# Fitting a minibinder to a gamma-glutamylcyclotransferase family protein

The site on this target, a gamma-glutamylcyclotransferase family protein from Pseudomonadota, poses a problem of mixed chemistry. Aromatic and aliphatic side chains lie among charged groups and exposed loop backbone, so a binder must cover oily surface while compensating the polar groups it takes away from water.

Target sequence: MAHLTHDILECPRVAVYGTLKQGHRNHHWMENAHLLGQDRLTTLSLYDLGPYPGAKALPSQGVSVEVYVINAEQLAFLDQLEGYAAAAPSEGLYNRAIFPTRHGKAWCYLYNPEVNERMKIETGEW

Starting binder, 66 residues: MTEEEKKFLEELEELRKEFNIPEKTFKPFAKMIMMLLRKRGKTEEAREELIKIFREYLEEGEKPAN

Predicted complex (target, then binder):
Amino acid sequence: MAHLTHDILECPRVAVYGTLKQGHRNHHWMENAHLLGQDRLTTLSLYDLGPYPGAKALPSQGVSVEVYVINAEQLAFLDQLEGYAAAAPSEGLYNRAIFPTRHGKAWCYLYNPEVNERMKIETGEW
Amino acid sequence: MTEEEKKFLEELEELRKEFNIPEKTFKPFAKMIMMLLRKRGKTEEAREELIKIFREYLEEGEKPAN
Repeated sequence: MAHLTHDILECPRVAVYGTLKQGHRNHHWMENAHLLGQDRLTTLSLYDLGPYPGAKALPSQGVSVEVYVINAEQLAFLDQLEGYAAAAPSEGLYNRAIFPTRHGKAWCYLYNPEVNERMKIETGEW
Repeated sequence: MTEEEKKFLEELEELRKEFNIPEKTFKPFAKMIMMLLRKRGKTEEAREELIKIFREYLEEGEKPAN
């Protein structure tokens, strides 16, 4: 779709913080993406949702991420996987926004539903 | 399109039908799975592993990964 092409032209990278990371259950979905490296983002806070985590765009002591180069088809897949609703981004399961990383700016998925501070992962590591 | 790829697409279509997934919803997954097949090589083992991965995802209720 045209919006995916625009999004990739704006930012061809994704930063992941949960089950897509190396050594985690869903990493196989990232096999065709190029790993640039790791970073720690103090512009995100991380929450334990049970079987998977979620991030909010709030300050923290740092959230450990892996940054990948992706193309429009891979972004389309990730949007579907994360329940991102491009026509109504705040109504999907996750939204996404661009954050700076040491490997360039990257899309990060942001959990839309409410969280509470009991769920916070202070280590920033899933 | 090679014979291995055609066989694989048929296997993916059978999964779509089994889980009653609309074509629009299925298309991004089919493209990703095909890219993974091309990356891993078009062996029977790669096809079987990728079908298993996708089936497990569908059976678990399409949970996010992030």

All structures and binding effects described here are computed, and none has been measured. Each mutant is compared with the parent sequence, meaning the best design up to that point.

## Helix 2 and the target's helices

Arginine in place of Met35, on the binder's helix 2, is predicted to weaken binding greatly. Methionine only grazes the target's Asn32, Glu73 and Gln74, whereas arginine forms a salt bridge with Glu73. The contacts do not explain the loss, but they show that a new charge pair is no guarantee of improvement.

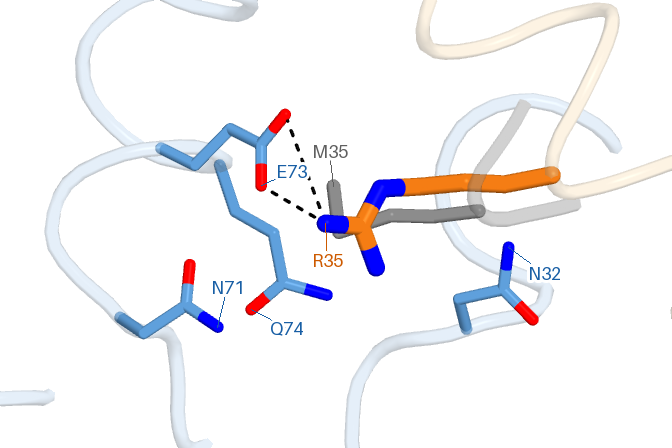
Arginine (orange) in place of Met35 (gray), with the target's Asn32, Glu73 and Gln74 in blue. Dashes in these pictures mark polar contacts in a single prediction; the discussion ignores those that don't recur across predictions.

With aspartate in place of Phe29, the modelled interaction gets much weaker. The phenylalanine ring extends from helix 2 onto the target's Phe77 and Gln80, and the mutant cannot be placed reliably. A short, charged side chain is probably a poor cover for this oily surface.

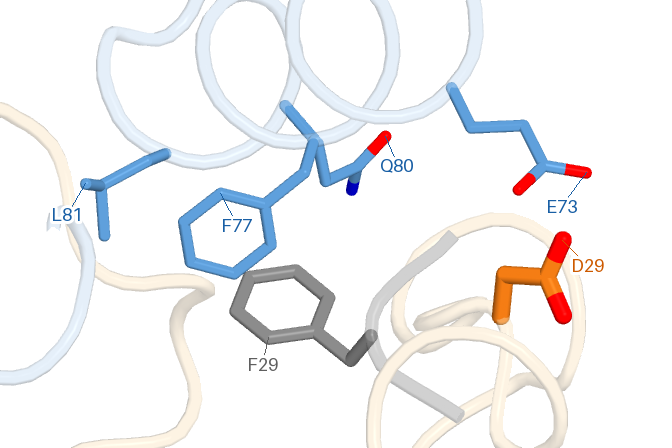
Aspartate in place of Phe29, overlaid on the parent's pose near the target's Phe77, Gln80 and Leu81.

Phenylalanine in place of Ile33 leaves predicted binding about the same and is not kept. Both side chains rest against the target's Trp29, so this helix 2 position seems to accept a ring without profiting from it.

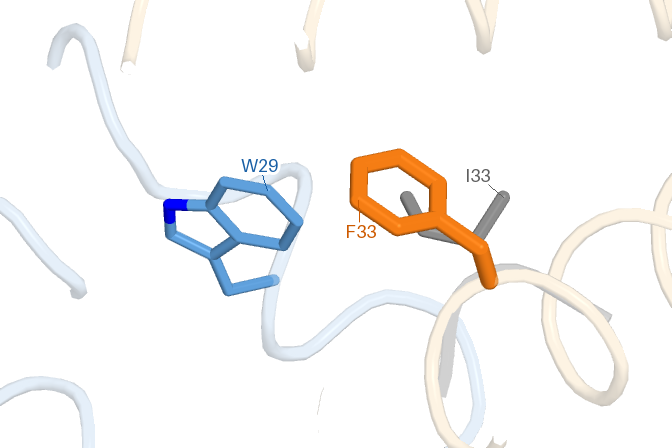
Phenylalanine in place of Ile33, beside the target's Trp29.

## Helix 2 and the C-terminal tail

A mutant with isoleucine in place of Pro28, methionine in place of Leu36, glutamate in place of Arg40 and leucine in place of Pro64 underperforms badly in silico. It yields no trustworthy bound structure. In the parent sequence, Arg40 pairs with the target's Glu31, and the tail's Pro64 nestles among the target's Tyr52, Glu82, Leu93 and Tyr94. Charge repulsion or a disturbed tail could be responsible, but neither is isolated.

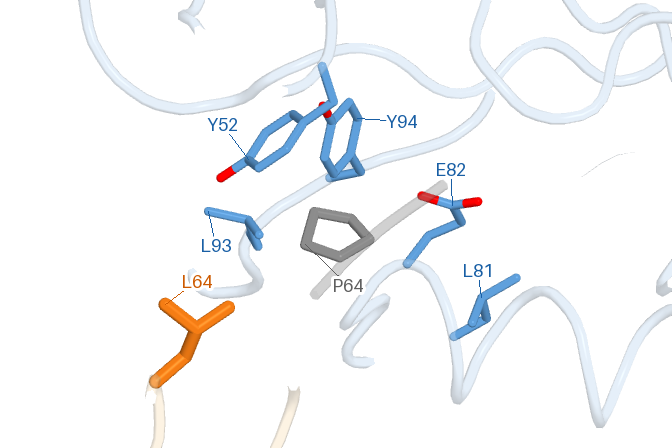
Leucine in place of Pro64, overlaid on the parent's pose among the target's Tyr52, Glu82, Leu93 and Tyr94.

Serine in place of Thr2, methionine in place of Phe29, arginine in place of Lys31 and proline in place of Lys63 are together predicted to weaken binding. Binder positions 2, 31 and 63 make little or no contact before or after. Met29 keeps the target's Phe77 but loses Gln80, and the binder's Pro64 leaves the target's Glu82. Reduced packing is a plausible cause, though no single replacement can be blamed.

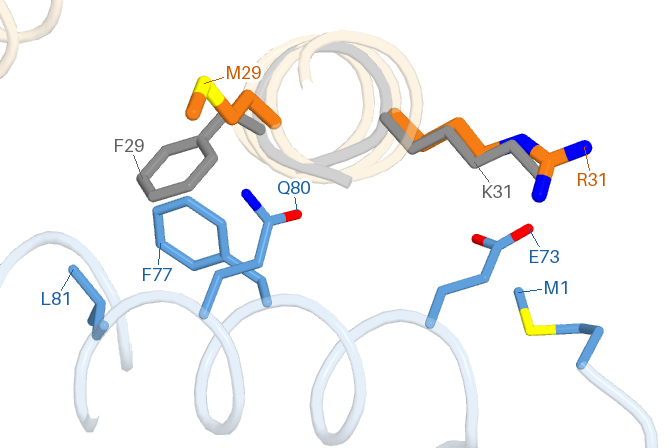
Methionine in place of Phe29 and arginine in place of Lys31, near the target's Glu73, Phe77 and Gln80.

Glutamine in place of Lys63 makes the modelled interaction stronger. Lysine only brushes the target's Leu81, while glutamine hydrogen-bonds to the target's Arg25 and lies against its Pro51 and Tyr52. A neutral amide in the tail probably suits this arginine better than another positive charge does. This mutant becomes the parent sequence.

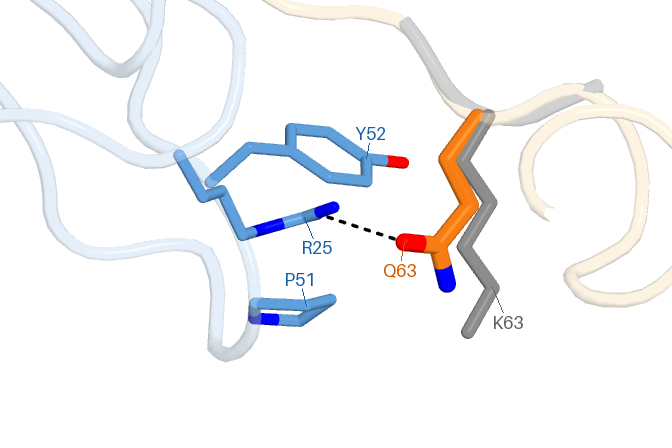
Glutamine in place of Lys63, with the target's Arg25, Pro51 and Tyr52.

## Along the contact face of helix 2

Alanine in place of Pro28 is predicted to strengthen binding greatly. Proline skims the target's Ala76 and Phe77, whereas alanine sits against Gln80. The binder's Lys24 and Thr25 also engage that glutamine, and its Phe29 reaches the target's Trp29, although the tail's Asn66 loses a hydrogen bond to the target's Tyr17. Proline lacks the backbone NH used in helical hydrogen bonding, so alanine may let this stretch settle more closely. The replacement is carried forward.

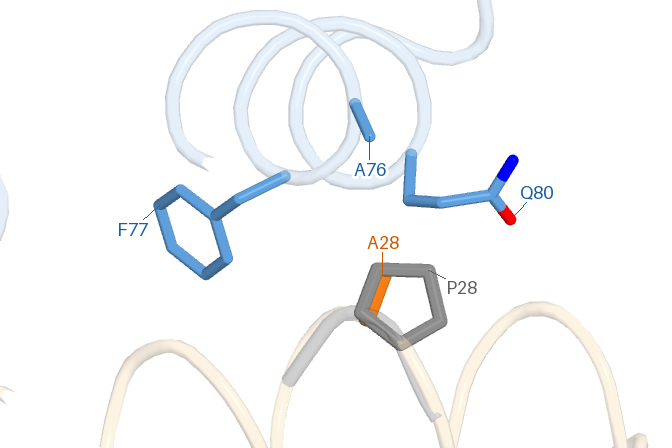
Alanine in place of Pro28, near the target's Ala76, Phe77 and Gln80.

Combining glutamate in place of Lys24, lysine in place of Thr25, isoleucine in place of Met34 and methionine in place of Leu36 gives a mutant that outperforms the parent sequence in silico. Met36 retains the target's Trp29 and Glu31 and exchanges Asn32 for His28. At the target's Gln80, Glu24 makes only slight contact, and Lys25 packs where threonine had hydrogen-bonded. Binder position 34 stays out of the interface. Flexible methionine may fit well here, but the credit cannot be divided, and all four replacements are kept.

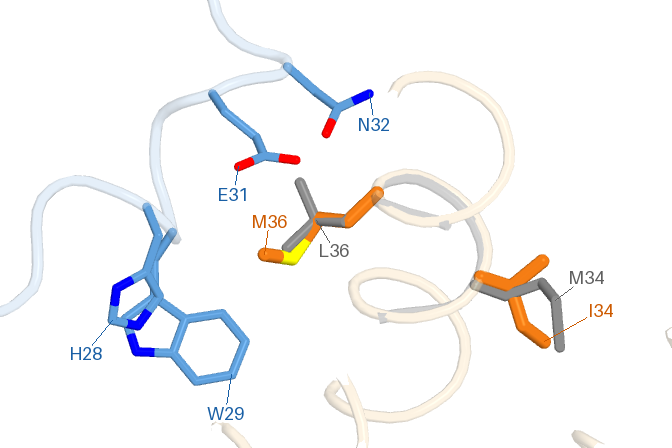
Methionine in place of Leu36 and isoleucine in place of Met34, with the target's His28, Trp29, Glu31 and Asn32.

With leucine in place of Met32, the modelled interaction gets far weaker. Methionine spans the target's Trp29, Gln74 and Phe77, while leucine misses Gln74. The binder's Phe29 also loses the target's Trp29 and Leu81. Both side chains are hydrophobic, so shape is the likely issue: shorter, branched leucine may disturb the surrounding fit.

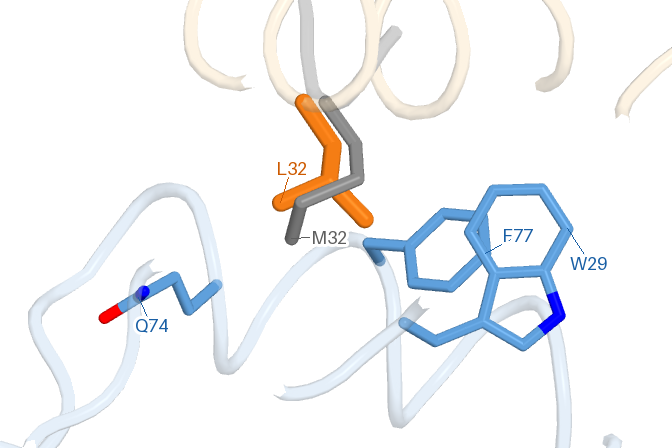
Leucine in place of Met32, against the target's Trp29, Gln74 and Phe77.

## Helices 1 and 3

Alanine in place of Arg16 performs about as well as the parent sequence in silico. Neither residue makes lasting contact with the target from helix 1, which probably explains the indifference.

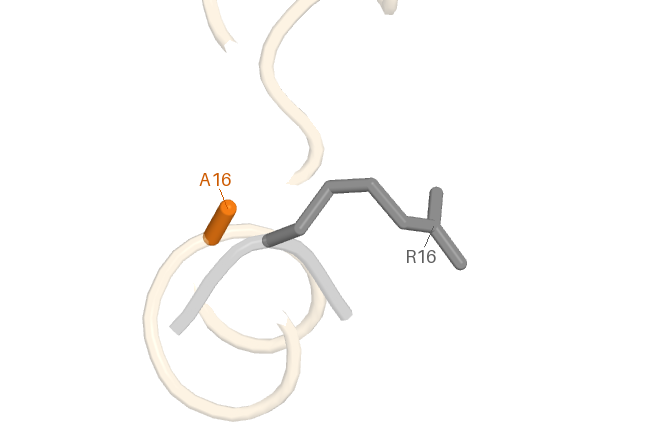
Alanine in place of Arg16, with no target residue near enough to draw.

Glutamate in place of Lys52 leaves the modelled interaction essentially unchanged. This reverses a charge on helix 3, but neither side chain has a steady partner on the target.

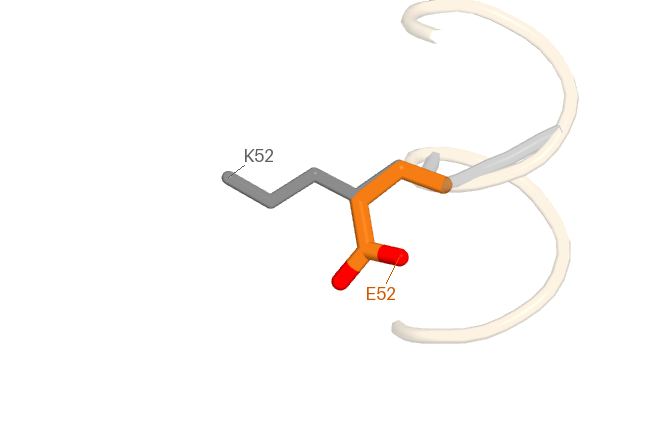
Glutamate in place of Lys52, with no target residue in close range.

Aspartate in place of Glu56 has little predicted effect on binding. Neither helix 3 acid engages the target consistently. The binder's Glu60 loses its salt bridge to the target's Arg25, suggesting that this pair contributes little. The parent sequence retains Arg16, Lys52 and Glu56.

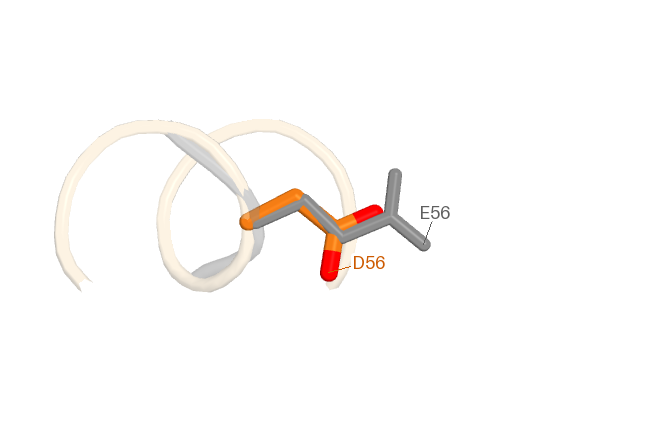
Aspartate in place of Glu56, with no target residue nearby.

## Across the helical face and the tail's pocket

Proline in place of Ala28 is predicted to weaken binding sharply. This time proline touches the target's Gln80, as alanine does, so that contact alone cannot explain alanine's advantage. The binder's Phe29, however, loses the target's Trp29, supporting the inference that position 28 acts through the placement of its neighbour.

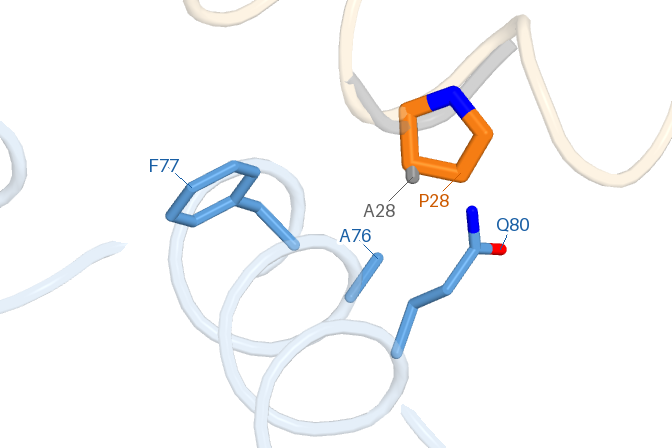
Proline in place of Ala28, near the target's Ala76, Phe77 and Gln80.

A mutant carrying methionine in place of Ile21, leucine in place of Ile33, lysine in place of Gln63 and isoleucine in place of Asn66 roughly matches the parent sequence in silico. Loop position 21 has no steady partner, and Leu33 still meets the target's Trp29. Lys63 gives up glutamine's contacts. Ile66 loses asparagine's side-chain hydrogen bonds, but keeps backbone bonds to the target's Gly18 and Glu82 and adds packing against Glu82 and Tyr109. Gains and losses may cancel, and the mutant is not adopted.

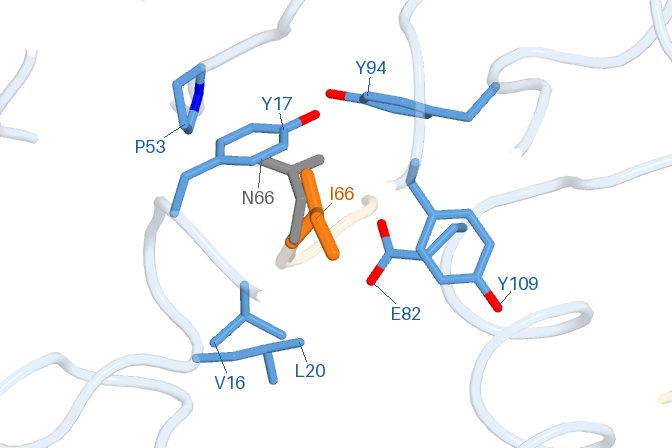
Isoleucine in place of Asn66, among the target's Tyr17, Glu82, Tyr94 and Tyr109.

With glutamine in place of Phe29, histidine in place of Met36, phenylalanine in place of Tyr57 and phenylalanine in place of Asn66, the modelled interaction gets much weaker. No dependable binding geometry emerges, so the new contacts are unknown. Two hydrophobic residues on helix 2 become more polar, helix 3 loses a hydroxyl near the target's Leu81, and the tail gains a bulky ring. Any of these could contribute.

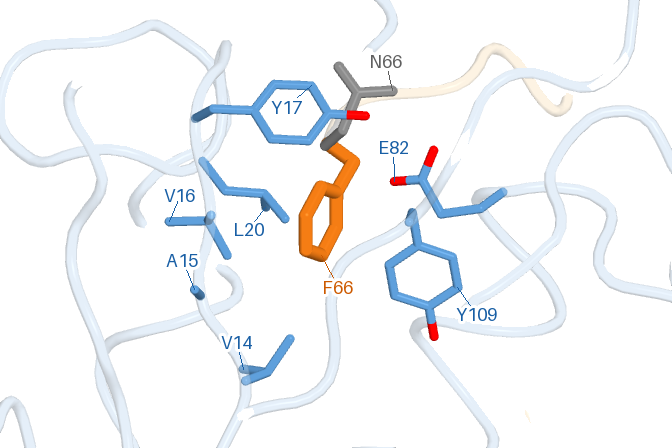
Phenylalanine in place of Asn66, overlaid on the parent's pose near the target's Tyr17, Leu20, Glu82 and Tyr109.

Glycine in place of Asn20, proline in place of Ala28, tyrosine in place of Lys31 and lysine in place of Gln63 produce a mutant that underperforms by a wide margin in silico. Loop position 20 remains unengaged, Tyr31 meets the target's Glu73, and Pro28 lies against the target's Ala76 and Phe77. Lys63 lacks the hydrogen bond to the target's Arg25, and Phe29 again loses the target's Trp29. Proline is a likely contributor, given its effect alone.

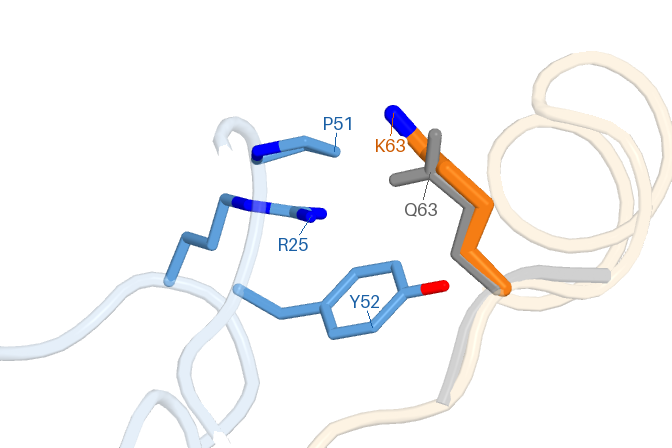
Lysine in place of Gln63, with the target's Arg25, Pro51 and Tyr52.

Leucine in place of Phe29 is predicted to weaken binding greatly. The ring touches the target's Trp29, Phe77, Gln80 and Leu81, while leucine reaches only Trp29 and Phe77. The binder's Ala28 also parts from the target's Gln80. Hydrophobicity alone seems insufficient, and a need for the broad, flat ring would fit every replacement tried here.

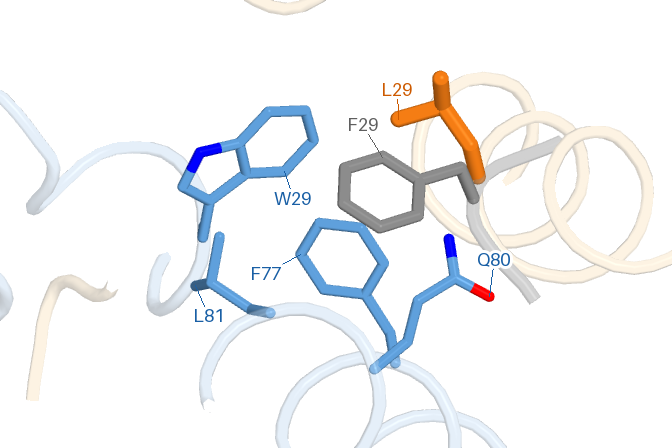
Leucine in place of Phe29, beside the target's Trp29, Phe77, Gln80 and Leu81.

## The whole interface

The best design carries Glu24, Lys25, Ala28, Ile34, Met36 and Gln63. It far outperforms the starting binder in silico, and its interface is modelled with confidence.

Best sequence: MTEEEKKFLEELEELRKEFNIPEEKFKAFAKMIIMMLRKRGKTEEAREELIKIFREYLEEGEQPAN

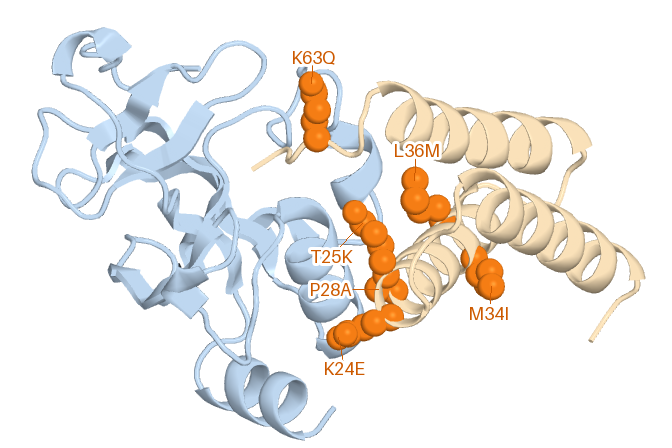
The final complex, with the target in pale blue, the binder in pale orange and side chains that differ from the start as orange spheres.

The predictions favor a closely fitted hydrophobic face on helix 2, covering the target's Trp29 and Phe77. On the binder, this means alanine at 28, phenylalanine at 29, unbranched methionine at 32 and a hydrophobic residue at 33, where shape matters less. Met36 and the salt bridge from Arg40 to the target's Glu31 extend this face, though neither is tested alone.

In the tail, the predictions favor neutral glutamine at 63, facing the target's Arg25. Pro64 packs among target tyrosines, while Ala65 and Asn66 hydrogen-bond to the target's loop backbone. The binder replacements to avoid, all expected to weaken binding, are proline at 28, a smaller or charged residue at 29, leucine at 32 and arginine at 35.